Side-chain changes in a minibinder against D-aminoacyl-tRNA deacylase

The target is bacterial D-aminoacyl-tRNA deacylase.

Target sequence: MKVVIQRVSSSNVKVNNKVVAQISKGLHLLVCIEHDDNRQTIQKACEKILALRIFADEQGRMNRSVVDIEGSILAVSQFTLSWNGKKGNRPSFDGSAKPEVANKLFDEFVEILKNTVPVEKGVFGESMAVVIHNDGPVTFHIEF

Starting binder sequence: SNAPKMIIIIINKVKDPDGDDYTVEFTVDAYNPDDVSAKVTDDKGKDVTFTLTAKVEKDKDGVDVLVMTATIKNKNGKDFVVDQILLLLN

In silico complex, binder last:
Amino acid sequence: MKVVIQRVSSSNVKVNNKVVAQISKGLHLLVCIEHDDNRQTIQKACEKILALRIFADEQGRMNRSVVDIEGSILAVSQFTLSWNGKKGNRPSFDGSAKPEVANKLFDEFVEILKNTVPVEKGVFGESMAVVIHNDGPVTFHIEF
Amino acid sequence: SNAPKMIIIIINKVKDPDGDDYTVEFTVDAYNPDDVSAKVTDDKGKDVTFTLTAKVEKDKDGVDVLVMTATIKNKNGKDFVVDQILLLLN
Repeated sequence: MKVVIQRVSSSNVKVNNKVVAQISKGLHLLVCIEHDDNRQTIQKACEKILALRIFADEQGRMNRSVVDIEGSILAVSQFTLSWNGKKGNRPSFDGSAKPEVANKLFDEFVEILKNTVPVEKGVFGESMAVVIHNDGPVTFHIEF
Repeated sequence: SNAPKMIIIIINKVKDPDGDDYTVEFTVDAYNPDDVSAKVTDDKGKDVTFTLTAKVEKDKDGVDVLVMTATIKNKNGKDFVVDQILLLLN
């Protein structure tokens, strides 16, 4: 499981020019579910993300988690990688799961996070515009 | 093709060397990172001329990163640079 984590002042997702998900201060997550991932992978990822201290305290040090600041999470799944018109290169890479399996695990990931903070998510199978208002920037890549 | 797209729009608020505010917006298709664009506006929302460069590199952990750089000349002829790194999921 691979996750790109960005600290945001706000973020949203648009489908057909309509906002379908929106947060203010918190984290944006770009999530790739891989074919070997399971519920234990998901649980470890949720625990790490919720504990990550990347928000400023009263002294300006990054000592606060998304939970500490009462922030929100916008999660977007990147499990429908396809070769969509790039000639001469093969879509040889991804260890990502099949879309239906990935979507089920992604939804479980979101539901676990929702037990602790507000979570919004992208739309499965739709073309999306993902708007990220960076706070920083502060970006992490984590593998599980 | 009819495959879904993921257009990522990253908005940075920055100051130039003279303390004036600019907004630098980078746009990329996460499924086709060769398609990168940018837009730069001043504090009044007016379009500002800039040069965009973008390239894919590996970071220290071997992760593919897209490095996008806007080079902007302010109204006083001073150059400043805004970098944005986006981690690409493989």

All structures and shifts in binding described here are computed predictions, not measurements.

Trial 1 applies p.Ile7Met to the starting binder, our initial baseline, and predicted binding stays about the same. Position 7 lies in the binder's first strand, where either residue forms backbone hydrogen bonds with target Met128 and Val130. Such bonds do not involve the side chain, which probably explains the tolerance. Ile7 stays.

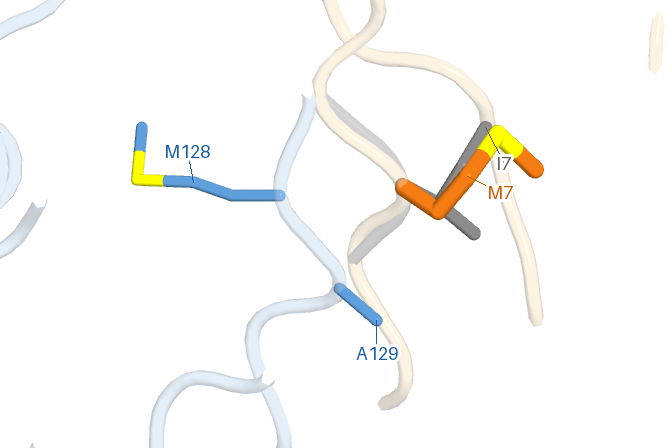
The change p.Ile7Met beside target Met128 and Ala129, with the old side chain gray, the new one orange and target residues blue. Dashes in these pictures mark polar contacts in a single prediction; some don't hold up in repeat predictions, and the text doesn't count them.

Trial 2 combines p.Met6Glu with p.Leu89Gln and comes out behind in the prediction. In the baseline, binder Met6 rests against target Leu30, Val76 and Gln78, and loop residue Leu89 against target Cys32 and Gln78. Afterward the binder sits differently: Glu6 takes over the backbone bonds of Ile7, and Gln89 hydrogen-bonds to target Thr80. Polar groups plausibly suit this largely nonpolar patch poorly, though neither change is tested alone. Both are dropped.

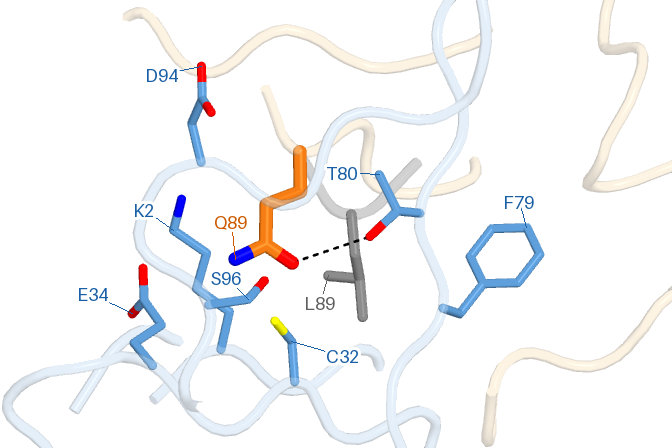
The change p.Leu89Gln, with target residues including Lys2, Cys32 and Thr80.

Trial 3, p.Ile8Leu with p.Leu89Phe, is predicted to strengthen binding. In the binder's first strand, Ile8 only grazes target Leu30, Val130 and Ile132, whereas Leu8 settles against Val130. Binder Phe89 retains the contacts with target Cys32 and Gln78 and also reaches Lys2. A differently branched chain and a larger ring may fill the space more fully, but the credit cannot be divided. Both enter the baseline.

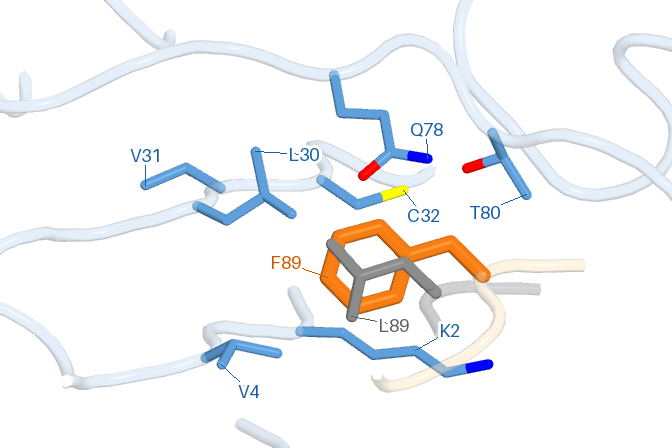
The change p.Leu89Phe, with target residues including Lys2, Cys32 and Gln78.

Trial 4 pairs p.Tyr31Asp with p.Val63Lys and comes out level in the prediction. The binder's loop residue Tyr31 leans on target Gln78 and Leu81, while the shorter Asp31 scarcely reaches the target. In the binder's fifth strand, Lys63 forms a salt bridge with target Glu143, which valine only brushed. The new charge pair may offset the lost packing. The baseline stands.

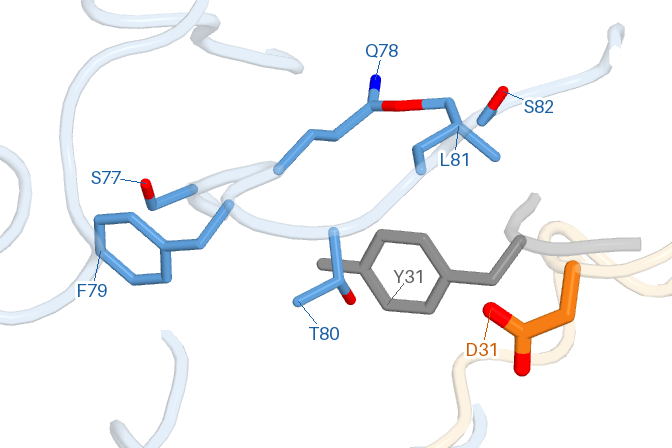
The change p.Tyr31Asp along target residues Ser77 to Ser82.

Trial 5, p.Lys5Ser, leaves the design about as likely to bind, by the model. This binder loop position keeps its backbone hydrogen bonds to target Ser127 and Met128, and serine adds another bond to Ser127. An extra hydrogen bond may earn little when water can satisfy the same groups. Lys5 is retained.

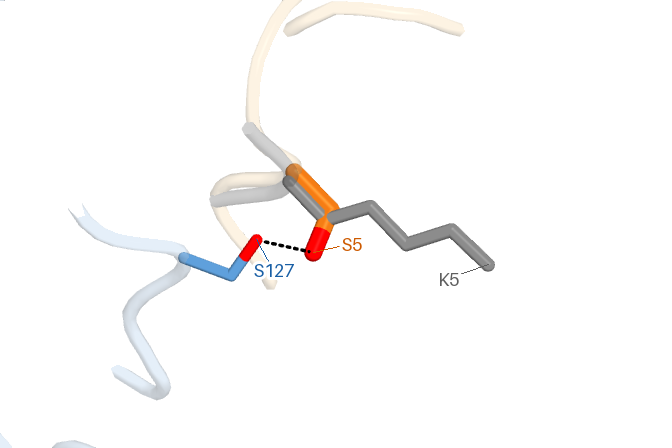
The change p.Lys5Ser next to target Ser127.

Trial 6 makes p.Lys5Thr, with no appreciable effect on predicted binding. Threonine preserves the same backbone bonds to target Ser127 and Met128. Since a long charged side chain and two short polar ones fare alike, the main chain seems to do the work at binder position 5. The baseline is unchanged.

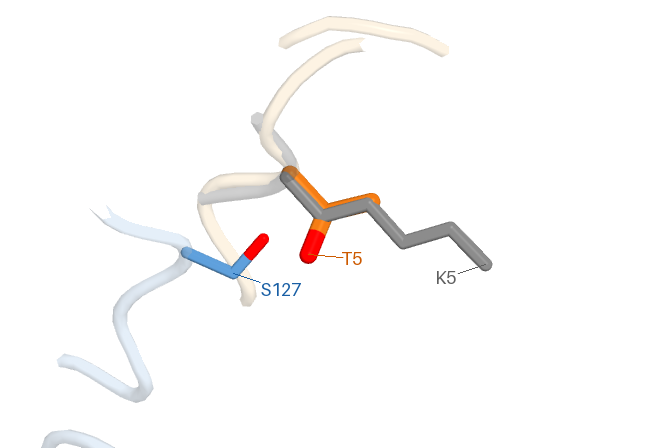
The change p.Lys5Thr next to target Ser127.

In trial 7, p.Pro33Ile and p.Phe89Leu together finish about even with the baseline in the prediction. Neither residue at binder loop position 33 holds a lasting contact. Leu89 still touches target Lys2 and Cys32, loses Gln78, and gains a backbone hydrogen bond to target Thr80. In this setting, leucine appears to be a workable substitute for the ring. Neither change is kept.

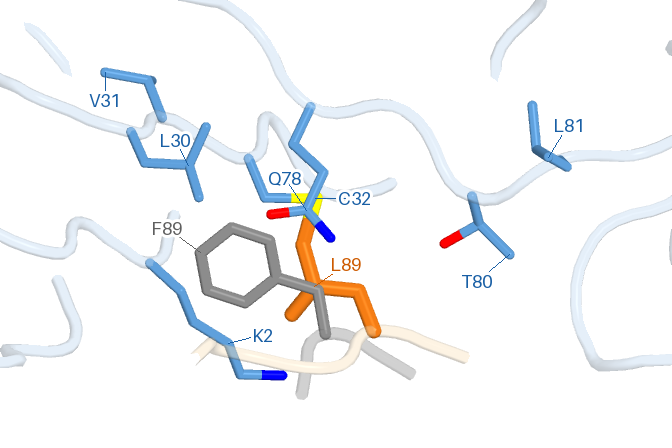
The change p.Phe89Leu, with target residues including Lys2, Cys32, Gln78 and Thr80.

Trial 8 introduces p.Ala3Leu and p.Ile85Pro, and the design is more likely to bind, by the model. Binder Ala3, in a loop, has no stable partner, but the longer leucine reaches target Asn84 and Pro91. Position 85, in the binder's sixth strand, makes no persistent contact before or after. The added packing is a plausible cause, although proline could act indirectly by restricting the backbone. Both changes carry forward.

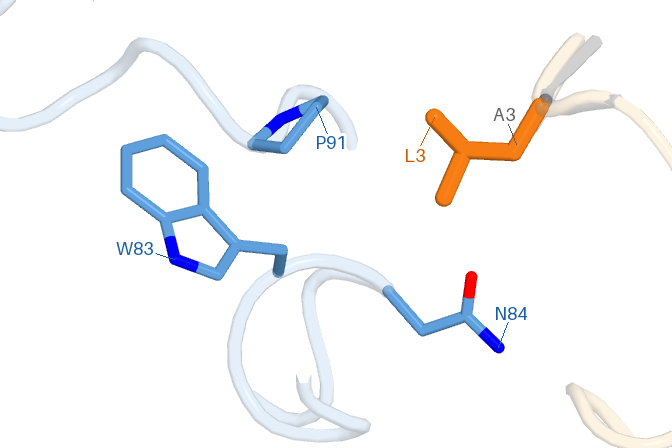
The change p.Ala3Leu near target Trp83, Asn84 and Pro91.

Trial 9 tests p.Pro33Ile alone, and predicted binding hardly moves. On this baseline, the isoleucine lies against target Trp83, whereas proline had no regular partner. A nonpolar chain on an aromatic ring is reasonable chemistry, yet a new contact need not bring a net gain. Pro33 remains.

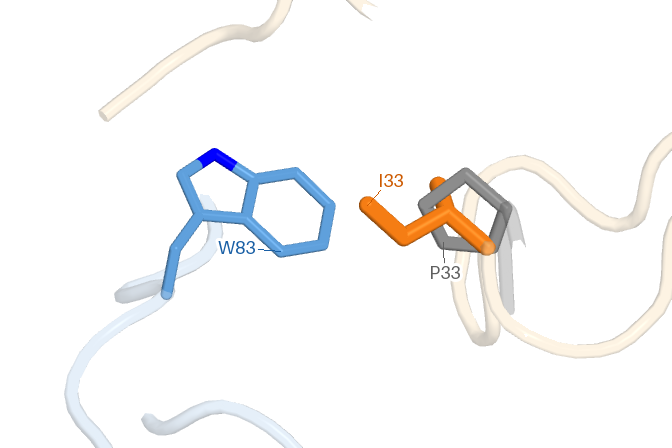
The change p.Pro33Ile beside target Trp83.

Trial 10, p.Lys5Asn with p.Phe89Leu, is predicted to weaken binding. Binder Asn5 keeps the backbone bonds of lysine. Phe89 by now contacts target Lys2, Val4, Leu30, Cys32 and Gln78 and bonds to the backbone of Leu81; leucine gives up Val4, Leu30 and that bond. The ring may therefore have more to lose than in trial 7, though a cost from asparagine cannot be excluded. Both changes are discarded.

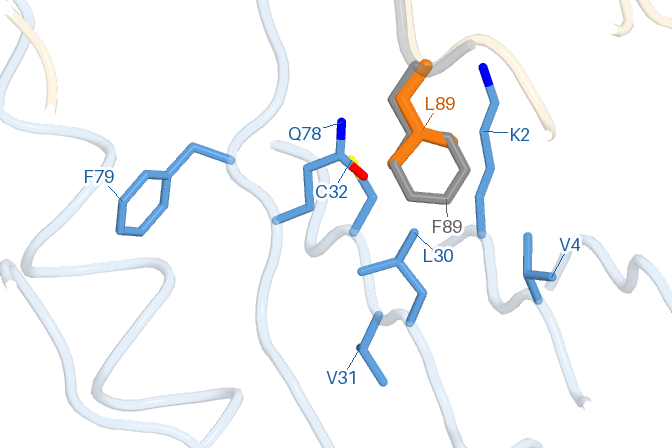
The change p.Phe89Leu, with target residues including Val4, Leu30 and Cys32.

With p.Met6Thr and p.Ile7Tyr, trial 11 comes out far behind in the prediction. Binder Met6 extends to target Val76 and Gln78, while the short threonine merely skims target Met128 and Val130. Tyr7 maintains the strand's backbone bonds, but binder Phe89 loses its bond to target Leu81. Taken with trial 2, this suggests that position 6 needs nonpolar reach, although the bulky tyrosine may contribute. The baseline holds.

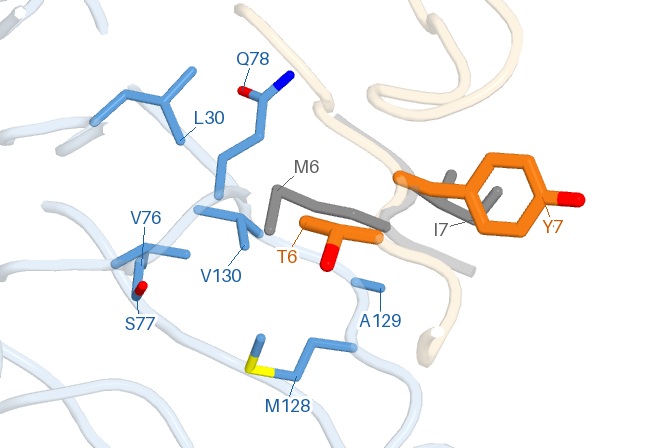
The changes p.Met6Thr and p.Ile7Tyr, with target residues including Val76, Gln78, Met128 and Val130.

Trial 12 brings p.Leu8Gln and p.Leu88Phe, making the design less likely to bind, by the model. Binder Leu8 nestles against target Leu30 and Val130, which glutamine hardly engages. At binder loop position 88, a faint contact with target Leu81 disappears, and neighboring Phe89 loses target Val4, Leu30 and Gln78. Either an amide facing hydrocarbon or extra bulk in the loop could disturb this cluster. Neither is adopted.

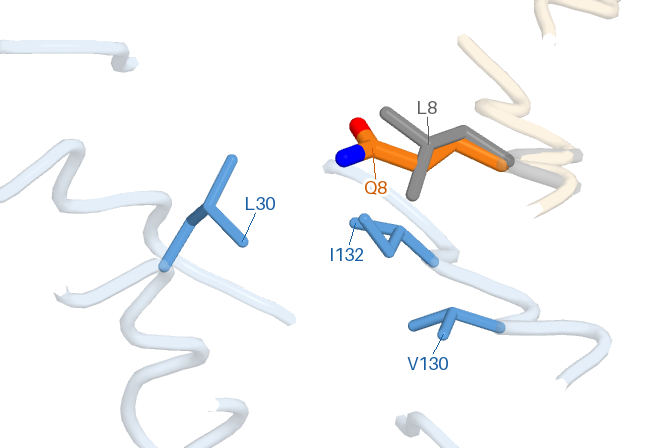
The change p.Leu8Gln facing target Leu30, Val130 and Ile132.

Trial 13 joins p.Leu8Glu to p.Phe89Trp and is predicted to weaken binding greatly. Binder Glu8 loses the close fit against target Leu30 and Val130, and Trp89 retains only target Lys2 among phenylalanine's partners. Placing a charge against nonpolar residues is usually costly, and tryptophan may be too large for this site. Their shares are unknown, and both are set aside.

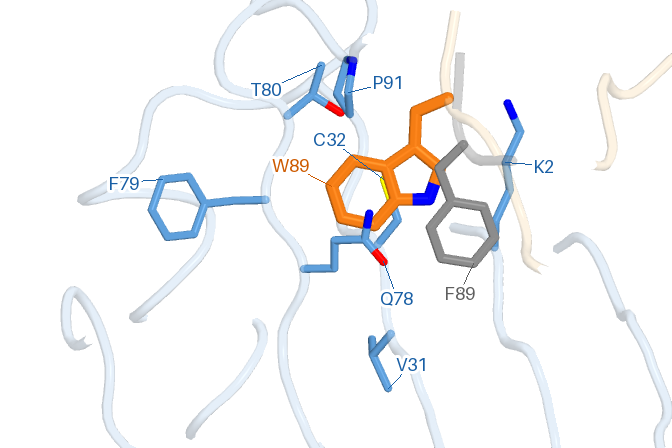
The change p.Phe89Trp, with target residues including Lys2, Cys32 and Gln78.

Trial 14, p.Tyr31Ala, falls behind in the prediction. Binder Tyr31 now lies against target Gln78, Phe79 and Asn84 and hydrogen-bonds to the backbone of Phe79. Alanine manages only a glancing contact with target Leu81, and binder Phe89 loses its backbone bond there. Tyrosine thus appears useful on this baseline; in trial 4 it was less engaged, and its removal came with a new salt bridge. Tyr31 stays.

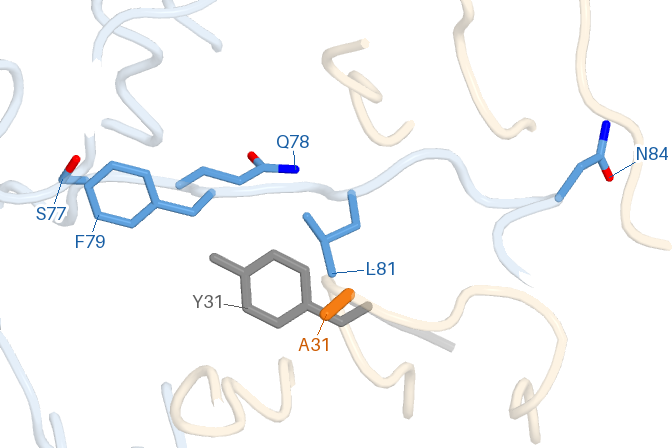
The change p.Tyr31Ala, with target residues including Gln78, Phe79 and Asn84.

In trial 15, p.Ile11Lys and p.Phe89Tyr leave the design less likely to bind, by the model. Like isoleucine, Lys11 in the binder's first strand bonds through its backbone to target Ile132 and Asn134 and touches His133. Tyr89 gains a hydrogen bond to the backbone of target Val4 and contact with Thr80, but loses Leu30 and the Leu81 bond. That exchange may be unfavorable, or lysine may support the strand less well. Neither change is retained.

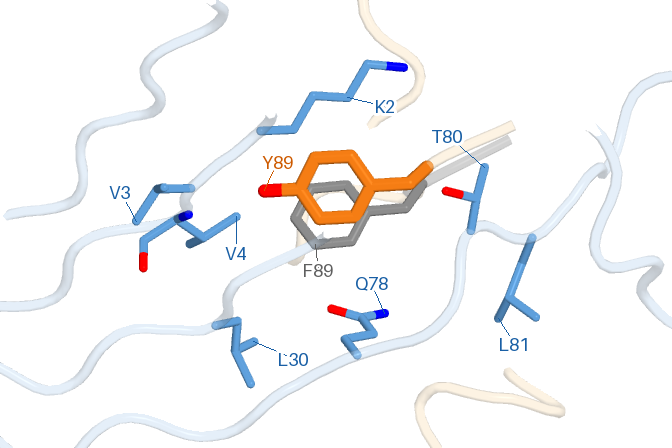
The change p.Phe89Tyr, with target residues including Val4, Leu30, Thr80 and Leu81.

Trial 16 makes p.Ile11Ser, which is predicted to weaken binding. Serine keeps the backbone bonds and the contact with target His133. The losses lie elsewhere: binder Asn12 and Gln84 no longer hydrogen-bond to target Asn134, and binder Val63 leaves target His141. Isoleucine favors strand geometry, so it may help hold the surrounding residues in place. Ile11 remains.

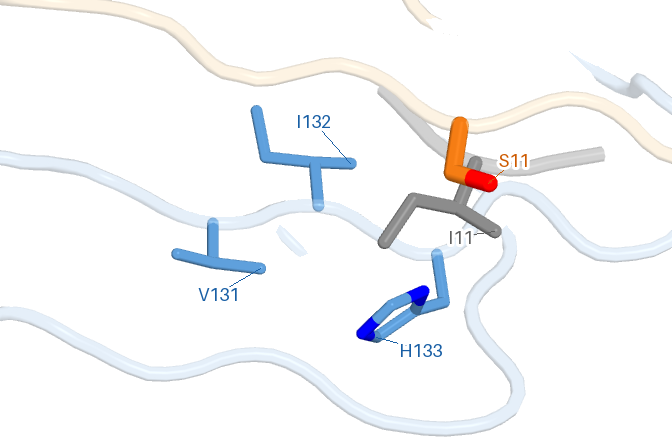
The change p.Ile11Ser alongside target Val131, Ile132 and His133.

Trial 17, p.Leu87Thr, comes out ahead in the prediction. Both residues, in the binder's sixth strand, contact target Val4 and His141, while nearby binder Phe89 gains contact with target Thr80. The smaller, strand-favoring threonine may let this segment seat more closely, though the contacts explain the gain only in part. Thr87 joins the baseline.

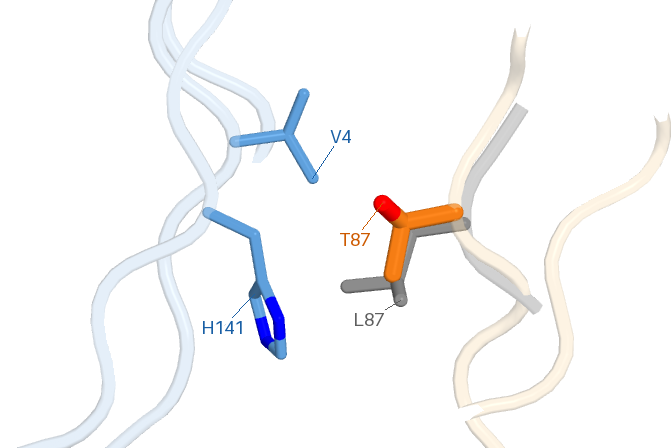
The change p.Leu87Thr beside target Val4 and His141.

With p.Leu88Ala, trial 18 is far less likely to bind, by the model. Leucine and alanine at this binder loop position both make only marginal contact with target Leu81, so the contacts do not explain the drop. Perhaps leucine supports the binder's own structure between Thr87 and Phe89. Leu88 is kept.

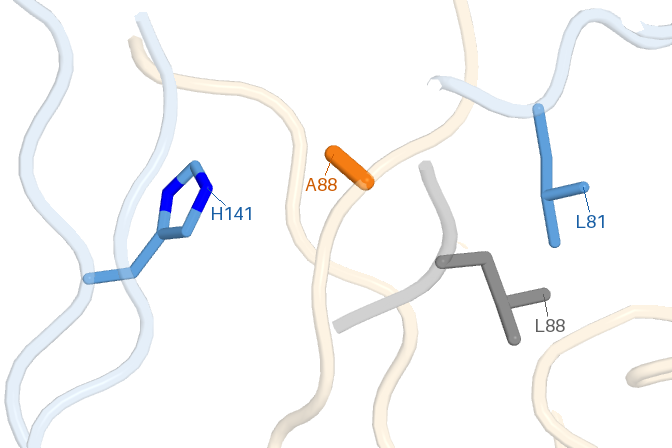
The change p.Leu88Ala, with target Leu81 and His141.

Trial 19 makes p.Ile7Val and roughly ties with the baseline in the prediction. Valine preserves the backbone hydrogen bonds to target Met128 and Val130, as methionine did in trial 1. The size of a modest nonpolar side chain seems to matter little here. Ile7 stays.

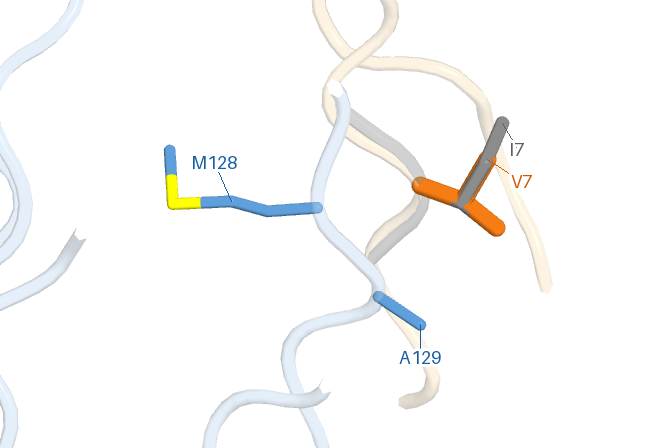
The change p.Ile7Val beside target Met128 and Ala129.

The best design in the series is that of trial 17, carrying p.Ala3Leu, p.Ile8Leu, p.Ile85Pro, p.Leu87Thr and p.Leu89Phe. It comes out far ahead of the start in the prediction, and its interface is modelled with confidence.

Final binder sequence: SNLPKMILIIINKVKDPDGDDYTVEFTVDAYNPDDVSAKVTDDKGKDVTFTLTAKVEKDKDGVDVLVMTATIKNKNGKDFVVDQPLTLFN

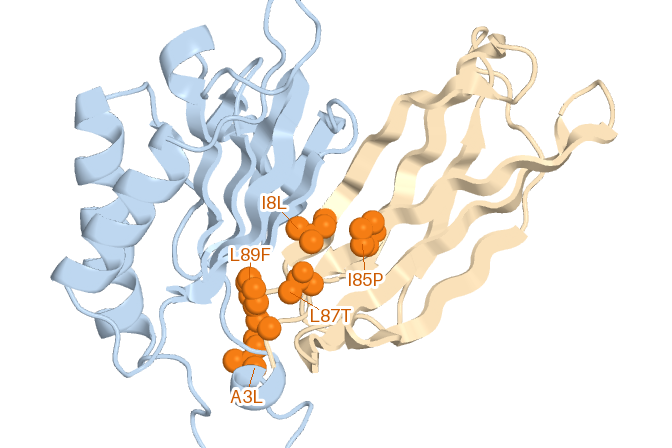
The whole final complex, with the target pale blue, the binder pale orange and side chains that differ from the start as orange spheres.

Against this target, the predictions favor a binder strand that pairs with target Met128 to Asn134 through the backbones of binder positions 5, 7, 9 and 11. Position 5 accepts lysine, serine or threonine, and position 7 isoleucine, methionine or valine, while position 11 does best with isoleucine among the residues tried. Beside that strand, they favor nonpolar side chains of fitting size: binder Met6, Leu8 and Phe89 cover the patch around target Val4, Leu30, Cys32, Val76, Gln78 and Val130. Tyrosine at binder position 31, threonine at 87 and leucine at 88 each have support from a single change, whereas Leu3 and Pro85 are supported only as a pair.

The predictions argue against polar or charged residues at binder positions 6 and 8, and against glutamine, tyrosine or tryptophan at 89, although all of that evidence comes from paired changes. They also disfavor trimming binder Ile11, Tyr31 or Leu88 to a small side chain, even where the residue's own target contacts look unaffected.